# Mutating a minibinder against an SRPBCC family protein

The target was an SRPBCC family protein from the Terrabacteria group, or possibly one domain of it.

Target sequence: MAASIRGEIVISRPISEVFDFVADERNEPKYNPRMLRAEKLTDGAIGTGTQFRATMKSRRTPDMVLETTEYDRPTRLASTTTMPSAEIRGVLTFEPTVGGTRLRWSFEVQPNGALKALRPIIVRVGRRQEATNWASLKRYLESTPTVGTAASPSAAR

Starting binder sequence: GFAKVFEELAKDPDYSEFFDFASVGADEGYVSDDEFVEEYRLAAEEGDPAFLELLRKTAERIAAQ

Backbone model:
């Protein structure tokens, strides 16, 4: 049985800027303090089938592989994240609004083996961590100039 | 309390991966140790039978030590 984590936030930036920044997982270490680095494993433009490897700062945490499963720029992005003890299926939707971009997330966590008994706490902790991480993205993007490439040094390089 | 039970689970190889993820968040200041304990308490209050059984068995193991 999957555990579900949902939320939304409004980011005061244009929808294409927010989408493109988020779709490139290599940007996540810039705003997610838990992540050490992310690297792109596949060649070519980001789209369906693109894979990234994310390395968390904790040395005990196995690397995670993220695969883009839906890429509908600039409104919808879906992914599957795989690690030894769980699979996470995520959907992000982006909607223009007067205040900028409404980003909604919906993640389903499928823990394996013994971790299934921890589902109640996985959902509660995950919900708080995801809300905090997306709030960090909001602060990062809103603290930079309105031109996305100038505001994201990794994306501009 | 719950703190001792979760501390014991964090050492168990079957469960340690989750607590490693949770610890990384706490270490980086996203969620404090007190917030983790409170979330564990709230999760137990939901009454999930498998979760409660895990907590009960872990508490029994601690008492036998």
């Amino acid at each position: 049985m999957a555990a579900s984590i949902r939320g939304e936030i409004v980011i005061s930036r244009p929808i294409s800027e927010v989408f493109d920044f988020v779709a490139d997982e290599r940007n996540e270490p810039k705003y997610n303090p838990r992540m050490l680095r992310a690297e792109k494993l596949t060649d070519g433009a980001i789209g369906t089938g693109t894979q990234f490897r994310a390395t968390m700062k904790s040395r005990r945490t196995p690397d995670m592989v993220l695969e883009t499963t839906e890429y509908d720029r600039p409104t919808r992005l879906a992914s599957t994240t795989t690690m030894p003890s769980a699979e996470i299926r995520g959907v992000l939707t982006f909607e223009p609004t007067v205040g900028g971009t409404r980003l909604r997330w919906s993640f389903e966590v499928q823990p394996n083996g013994a971790l299934k008994a921890l589902r109640p706490i996985i959902v509660r902790v995950g919900r708080r961590q995801e809300a905090t991480n997306w709030a960090s993205l909001k602060r990062y993007l809103e603290s930079t100039p309105t031109v996305g490439t100038a505001a994201s040094p990794s994306a501009a390089r | 309390g719950f703190a001792k039970v979760f501390e014991e689970l964090a050492k168990d190889p079957d469960y340690s991966e989750f607590f490693d993820f949770a610890s990384v968040g706490a270490d980086e200041g996203y969620v404090s140790d007190d917030e983790f304990v409170e979330e564990y308490r709230l999760a137990a209050e939901e009454g999930d039978p498998a979760f409660l059984e895990l907590l009960r068995k872990t508490a029994e193991r601690i008492a036998a030590q």

All structures and binding effects described here were computed rather than measured.

## 1. L54M

Taken on its own, the binder mutation L54M was predicted to disfavor binding strongly. In the starting design, L54 in helix 4 rested against target A117 and L118. With methionine there, the binder could not be placed reliably on the target. Both side chains are hydrophobic, so the compact, branched shape of leucine may have mattered, though there were no new contacts to check this against. The starting design remained the parent sequence.

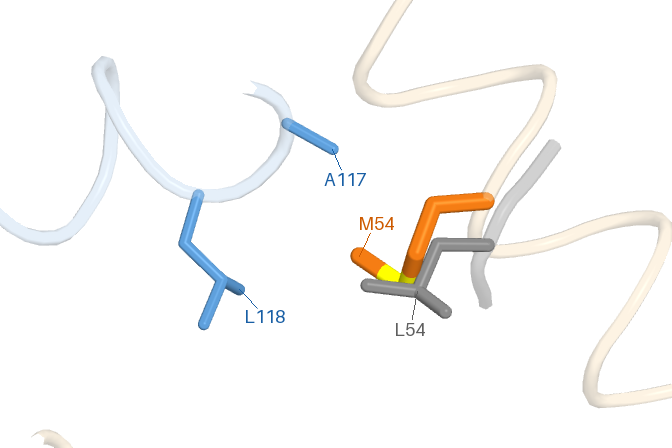
L54M beside target A117 and L118, with the old side chain in gray, the new one in orange and the target's residues in blue. Each close-up shows one of several predicted models, with close polar atoms joined by dashes; the text goes by what most predictions agree on, which may be fewer bonds.

## 2. F18R/F21V/F36T/A43Q

In terms of predicted binding, F18R/F21V/F36T/A43Q made the binder far inferior to the parent sequence. In binder helix 2, F18 had touched target L118, I121, I122 and V125, while F21 had met target T61, M64 and M83. In helix 3, F36 had lain against target V125, and A43 against target P120 and I121.

The candidate gave no dependable complex and was dropped. Shrinking the aromatic side chains or introducing charged and polar groups probably suited this largely hydrophobic surface poorly, but no single mutation could be blamed.

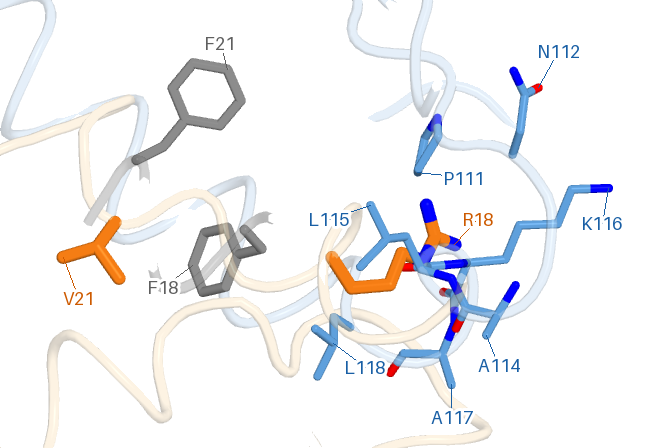
F18R and F21V laid onto the earlier design's pose, with target residues including A114, L115 and L118.

## 3. F36M

With F36M on the binder, computed affinity increased relative to the parent sequence. Methionine kept the contact that this helix 3 position made with target V125, and binder A43 gained one with target R124. A flexible hydrophobic chain may have fitted against the valine more easily than a rigid ring, letting the helix settle. F36M was carried forward.

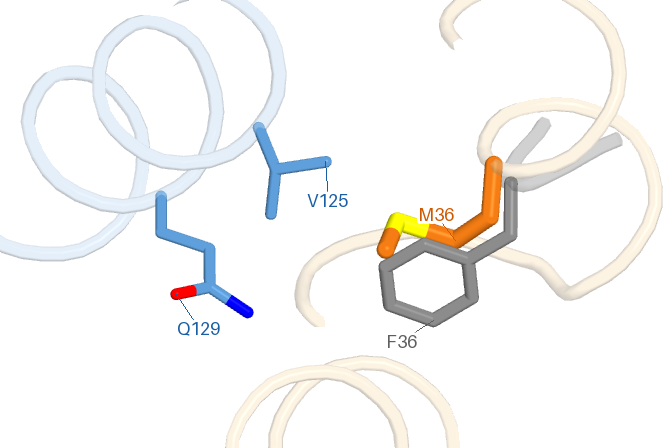
F36M with target V125 and Q129.

## 4. E28I

As for E28I, the binder was predicted to bind about as well as before. Its loop residue E28 had touched target P33, and isoleucine reached both P33 and R34 of the target. Trading a negative charge for a somewhat broader nonpolar contact brought no evident benefit, so E28 stayed.

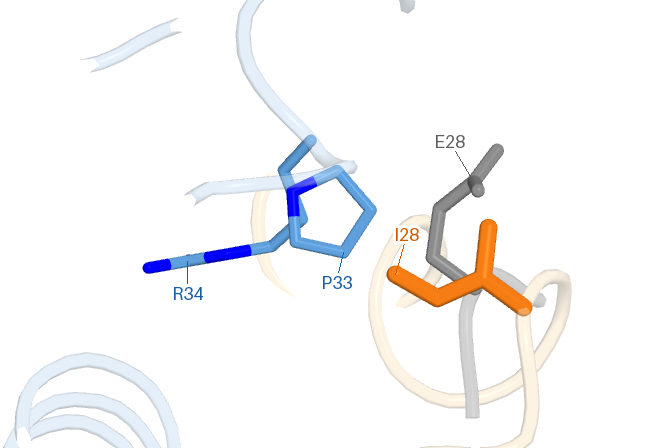
E28I with target P33 and R34.

## 5. F18Y

Against the target, the F18Y form performed better than the parent sequence in the predictions. The ring, in binder helix 2, stayed against target L118, I121 and I122 and exchanged target V125 for L115. Elsewhere, the backbone of binder F21 gained a hydrogen bond to target R34, and binder Y30 gained one to the backbone of target N133, while binder E28 left target P33.

Tyrosine preserves an aromatic face for hydrophobic neighbors. Its added hydroxyl showed no hydrogen bond to the target, so the benefit may have come from a small change in how the binder sat. F18Y joined F36M in the parent sequence.

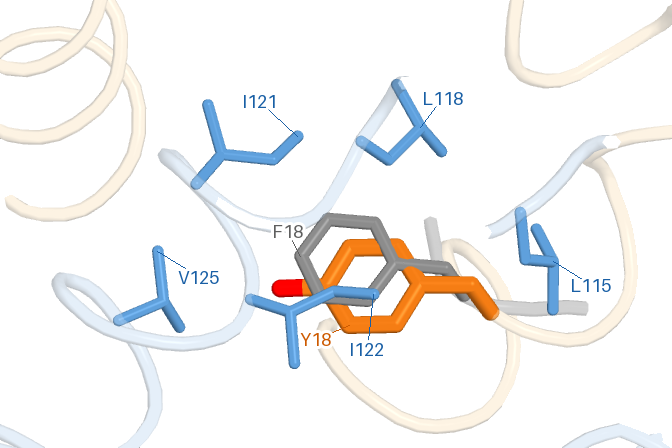
F18Y among target L115, L118, I121, I122 and V125.

## 6. D20E

The D20E mutant looked like a step backward in predicted binding. In binder helix 2, D20 had lain against target R60. The longer glutamate kept that contact and added a salt bridge to the same arginine, but binder Y40 lost its contact with target V125. That distant loss may have offset the local gain, although the contacts did not settle the cause. The parent sequence was unchanged.

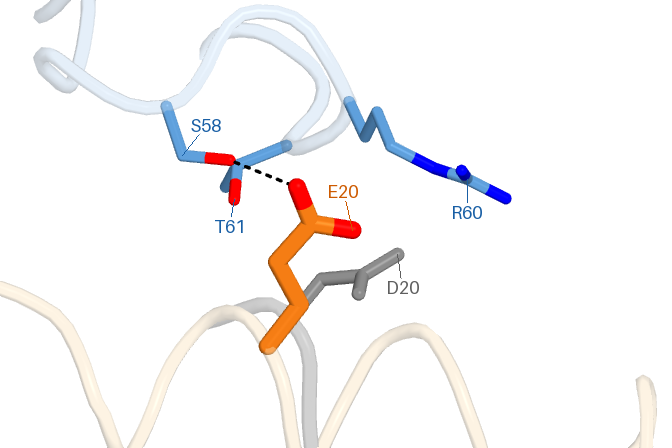
D20E with target S58, R60 and T61.

## 7. V31P

By itself, V31P appeared binding-neutral in the calculations. This binder loop position moved from target Q129 to V125 and R128. Binder V24 picked up target S58, and binder Y30 picked up target V125. In exchange, binder E17 lost its packing against target S85 and its hydrogen bond to that residue's backbone, and binder Y18 lost target I121.

Proline restricts the backbone, and here it seemed to redistribute contacts without a net gain. The candidate was not adopted.

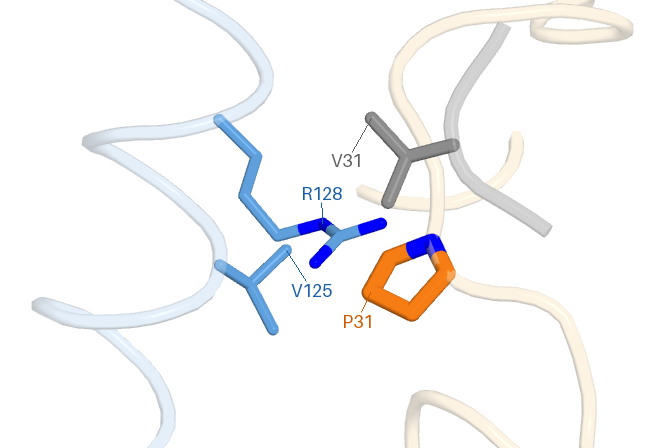
V31P with target V125 and R128, the old binder laid onto the new pose.

## 8. Y15L

For binding the target, Y15L was expected to leave the binder far inferior to the parent sequence. From a binder loop, Y15 had covered target A114, L115 and L118, whereas leucine made no lasting contact. The binder shifted, its D14 losing target A114 and its E17 losing both target P62 and the hydrogen bond to the backbone of target S85.

Hydrophobicity alone was apparently insufficient, and the reach and flat face of tyrosine probably helped position this stretch of the binder. Y15 was retained.

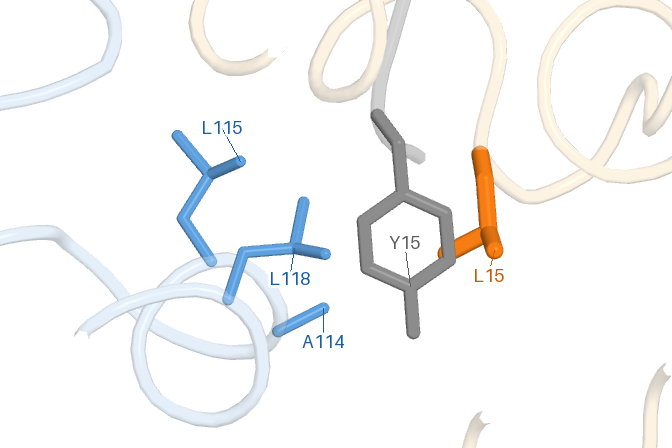
Y15L with target A114, L115 and L118.

## 9. E17L

With E17L, modelled affinity fell far below that of the parent sequence. E17, in binder helix 2, had touched target P62, P84 and S85 and formed hydrogen bonds with the serine, including its backbone. Leucine merely lay against target S85. Binder D14 also lost target A114, binder F19 lost target I121, and the backbone of binder F21 lost its hydrogen bond to target R34.

A leucine side chain cannot form hydrogen bonds, but candidate 7 had shed the bond to the target S85 backbone at no net cost. The wider loosening was therefore a likelier explanation than that bond alone. E17 was kept.

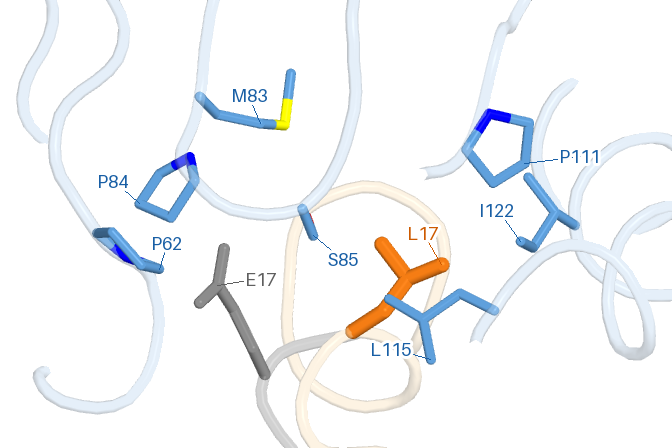
E17L with target residues including P62, M83, P84 and S85.

## 10. L42F

As for L42F, the binder ended up with much weaker predicted binding. Both leucine and phenylalanine at this helix 3 position lay against target R124. The losses came elsewhere: binder Y18 and F19 both left target I121, and binder E17 lost its hydrogen bond to the backbone of target S85. Accommodating the bulkier ring may have disturbed the fit of binder helix 2. The mutation was discarded.

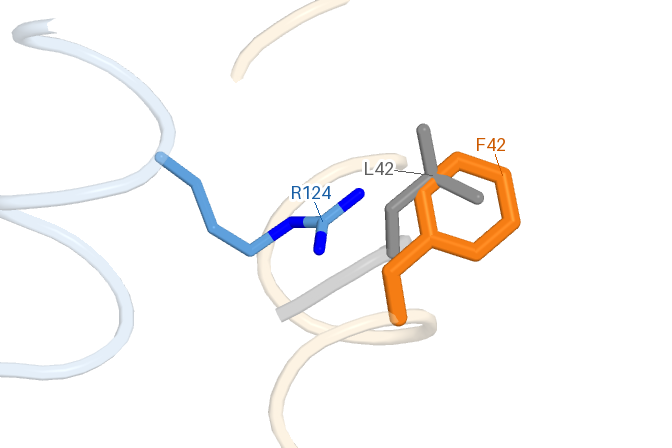
L42F with target R124.

## 11. E35D

The E35D form was computed to perform on a par with the parent sequence. From binder helix 3, either acid lay against target R128 and formed a salt bridge with it. The site seemed to tolerate a shorter side chain carrying the same charge. With nothing gained, E35 remained.

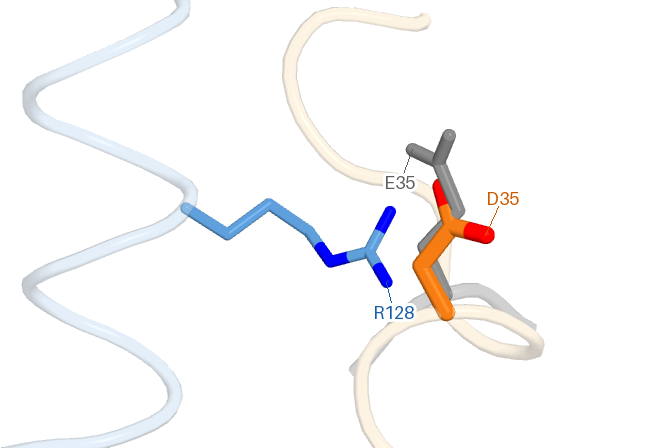
E35D with target R128.

## 12. Y30W

In the predictions, the Y30W mutant looked like a wash. Binder loop residue Y30 had touched target P33, R34, T132 and N133, with hydrogen bonds to the last of these. Tryptophan kept target P33 and T132 and reached S136, but gave up the rest. Its larger ring may have compensated, or those hydrogen bonds may have contributed little. Y30 stayed in the parent sequence.

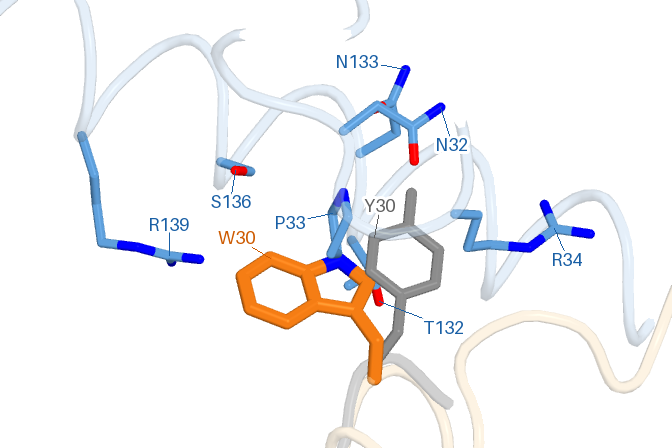
Y30W with target residues including P33, R34, T132, N133 and S136.

## 13. Y15R/E17L/A22L/A50Q

Taken together, Y15R/E17L/A22L/A50Q were predicted to disfavor binding heavily. Binder Y15 had covered target A114, L115 and L118, and binder E17 had engaged target P62, P84 and S85. The backbone of A22, in binder helix 2, had formed a hydrogen bond with target Q129, while A50 in helix 4 had only grazed target A117.

No trustworthy arrangement emerged for the candidate, which was set aside. E17L had already been very damaging alone, and a charge at position 15 plausibly added to the harm, but the individual contributions could not be separated.

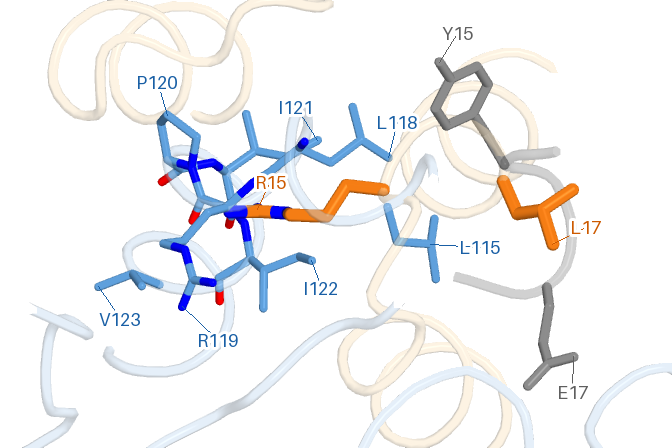
E17L and Y15R laid onto the earlier design's pose, with target residues including L115, L118, I121 and I122.

## 14. F6T/D20E/V31P/E45A

In terms of computed binding, F6T/D20E/V31P/E45A made the binder superior to the parent sequence. F6, in binder helix 1, had only brushed target I121, and threonine made no persistent contact. Position 45 in helix 3 had none before or after. Binder E20 lay against target R60, this time without a salt bridge, and the proline at position 31 again exchanged target Q129 for V125 and R128.

Elsewhere, binder Y30 gained target V125 and binder M36 gained target I121. Binder Y18 lost target I121, and binder E17 lost its packing against target S85 and the hydrogen bond to its backbone.

Singly, D20E had been unfavorable and V31P neutral, while F6T and E45A were never isolated, so the credit belonged to the combination. Rearranged hydrophobic packing around target I121 and V125 was one possible reason. All four mutations entered the parent sequence.

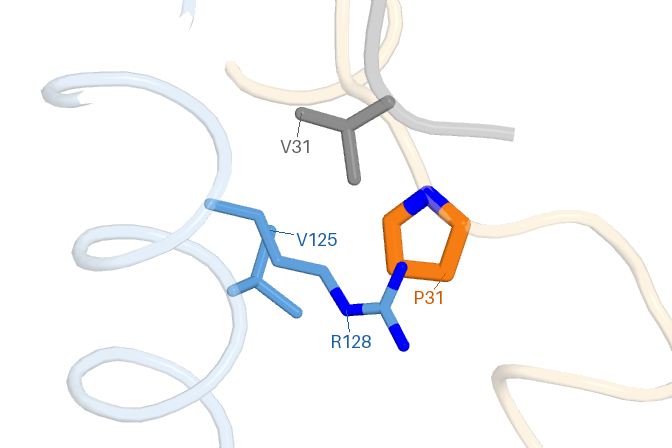
V31P with target V125 and R128, the old binder laid onto the new pose.

## 15. E20L/Y30R/D48N/F51H

With E20L/Y30R/D48N/F51H on the binder, predicted affinity decreased sharply relative to the parent sequence. Binder E20 had touched target R60, and binder loop residues Y30 and D48 had touched target V125 and P120, respectively. F51, in binder helix 4, had spanned target L118, P120 and I121.

The candidate's position on the target was too uncertain to interpret. Arginine and histidine probably made poor partners for those nonpolar residues, and the loss of negative charge may have hurt near an arginine-rich surface. Neither idea was tested separately, and none of the mutations was kept.

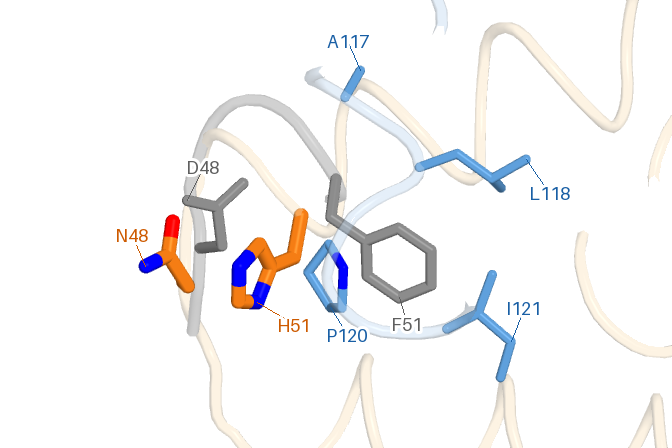
F51H and D48N laid onto the earlier design's pose, with target A117, L118, P120 and I121.

## 16. D14L/E35D/L42F/F51L

As for D14L/E35D/L42F/F51L, the binder was predicted to bind far worse. Its loop residue D14 had met target A114, its E35 had paired with target R128, its L42 had leaned on target R124, and its F51 had covered target L118, P120 and I121.

No reliable complex was obtained. On the previous parent sequence, E35D had been tolerated and L42F very costly, making L42F a reasonable suspect without clearing D14L or F51L. The candidate was dropped.

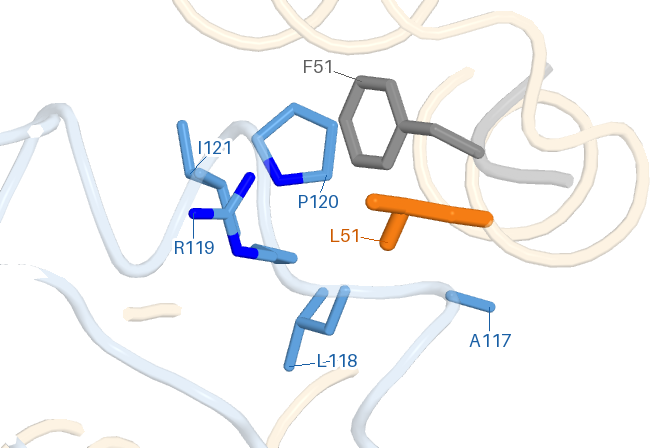
F51L laid onto the earlier design's pose, with target A117, L118, R119, P120 and I121.

## 17. Y15L/V24Q/A50P/L54H

Against the target, the Y15L/V24Q/A50P/L54H form was modelled as performing far worse than the parent sequence. Binder Y15 had covered target A114, L115 and L118. Binder loop residue V24 had touched target R34, K57 and S58, with a hydrogen bond from its backbone to the arginine. In binder helix 4, A50 and L54 had shared target A117, with L54 also reaching target L118.

The candidate had no well-defined placement and was not kept. Y15L had already fared badly alone, proline could have distorted helix 4, and histidine brought polarity to a hydrophobic contact. Any of these, or V24Q, might have contributed.

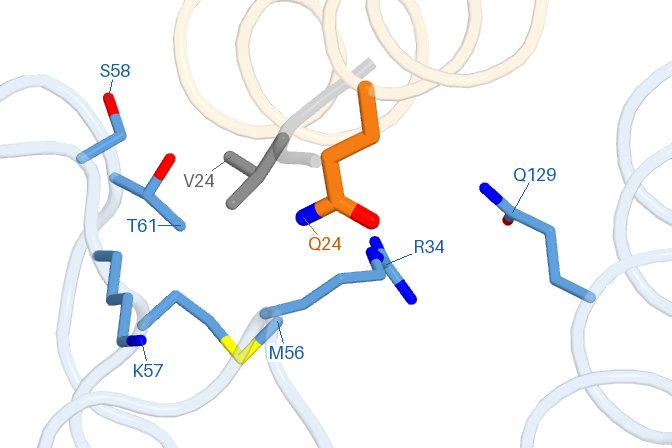
V24Q laid onto the earlier design's pose, with target residues including R34, K57 and S58.

## 18. Y18F/E20D/A22I/Y40F

The Y18F/E20D/A22I/Y40F mutant looked like an even trade in predicted binding. Binder F18 kept target L115, L118 and I122 and regained I121, while binder D20 still touched target R60. Binder I22 preserved its backbone hydrogen bond to target Q129 and added target V125. In helix 3, binder F40 reached target L118 as well as I121.

Binder Y15 also gained a hydrogen bond to the backbone of target A114, and binder Y30 gained target R128 and Q129. However, binder F19, P31 and M36 lost target L118, R128 and I121, respectively. The gains and losses may have balanced, and any advantage of tyrosine at position 18 was either offset or dependent on its neighbors. The parent sequence stood.

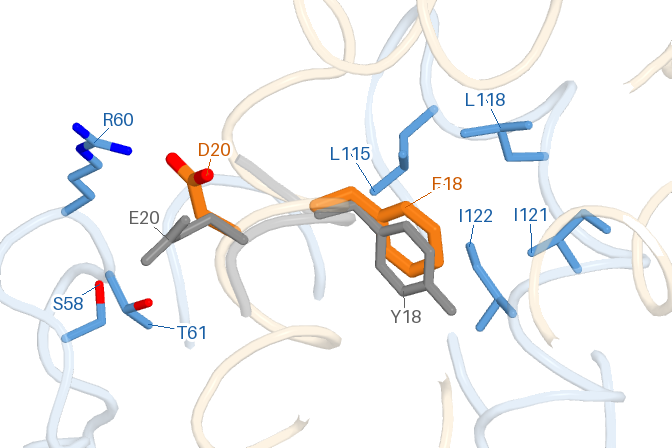
Y18F and E20D with target residues including R60, L115, L118, I121 and I122.

## 19. Y15R

Taken on its own, Y15R was computed to disfavor binding severely. Where the binder's loop tyrosine had covered target A114, L115 and L118, arginine reached only L118. Binder E17 lost target P62, binder F19 lost target L118, and the backbone of binder F21 lost its hydrogen bond to target R34. Together with Y15L, this suggested that neither a long charged chain nor a smaller hydrophobic one could replace the aromatic ring. Y15 was retained.

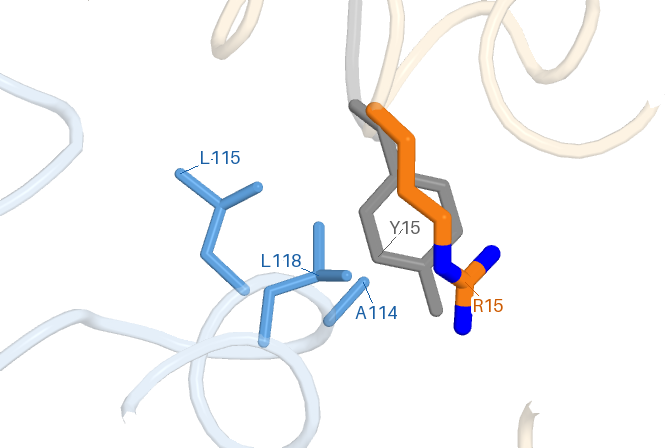
Y15R with target A114, L115 and L118.

## The final design and what the target wants

The best design overall was candidate 14, which carried F6T/F18Y/D20E/V31P/F36M/E45A relative to the starting binder and was predicted to bind far better than it.

Final sequence: GFAKVTEELAKDPDYSEYFEFASVGADEGYPSDDEMVEEYRLAAAEGDPAFLELLRKTAERIAAQ

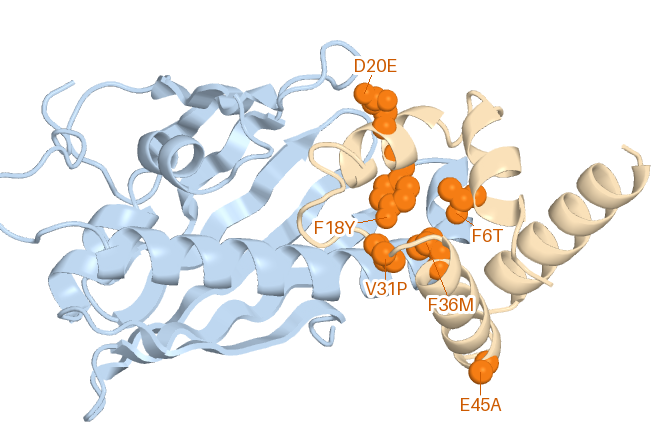
The whole final complex, with the target in pale blue, the binder in pale orange and the side chains that differ from the start as orange spheres.

The predictions favored a binder that covered the target's hydrophobic helical surface, from A114 to V125, with closely fitting side chains. On the binder, that meant tyrosine at 15, an aromatic ring at 18 (tyrosine, when compared alone), methionine rather than phenylalanine at 36, and leucine at 54. Binder A43 and F51 lay on the same surface, and binder F21 covered a separate patch formed by target M56, T61, M64 and M83. These three were changed only in groups, so the case for keeping them nonpolar was less direct.

Around this core, the favored design met the target's arginines with acids. Binder E35 paired with target R128, binder E39 with target R124 and R128, and binder E46 with target R124. Aspartate served equally well at 35, while glutamate was strongly preferred to leucine at 17, beside target P62. Binder loop positions 28, 30 and 31 were more forgiving, accepting isoleucine, tryptophan and proline, respectively.

The predictions argued against leucine or arginine at binder position 15, phenylalanine at 42, methionine at 54, and combinations that put polar or charged groups on the hydrophobic surface. An extra local contact, even a salt bridge, was not enough by itself: the favored side chains suited their own neighbors while preserving the fit of the interface as a whole.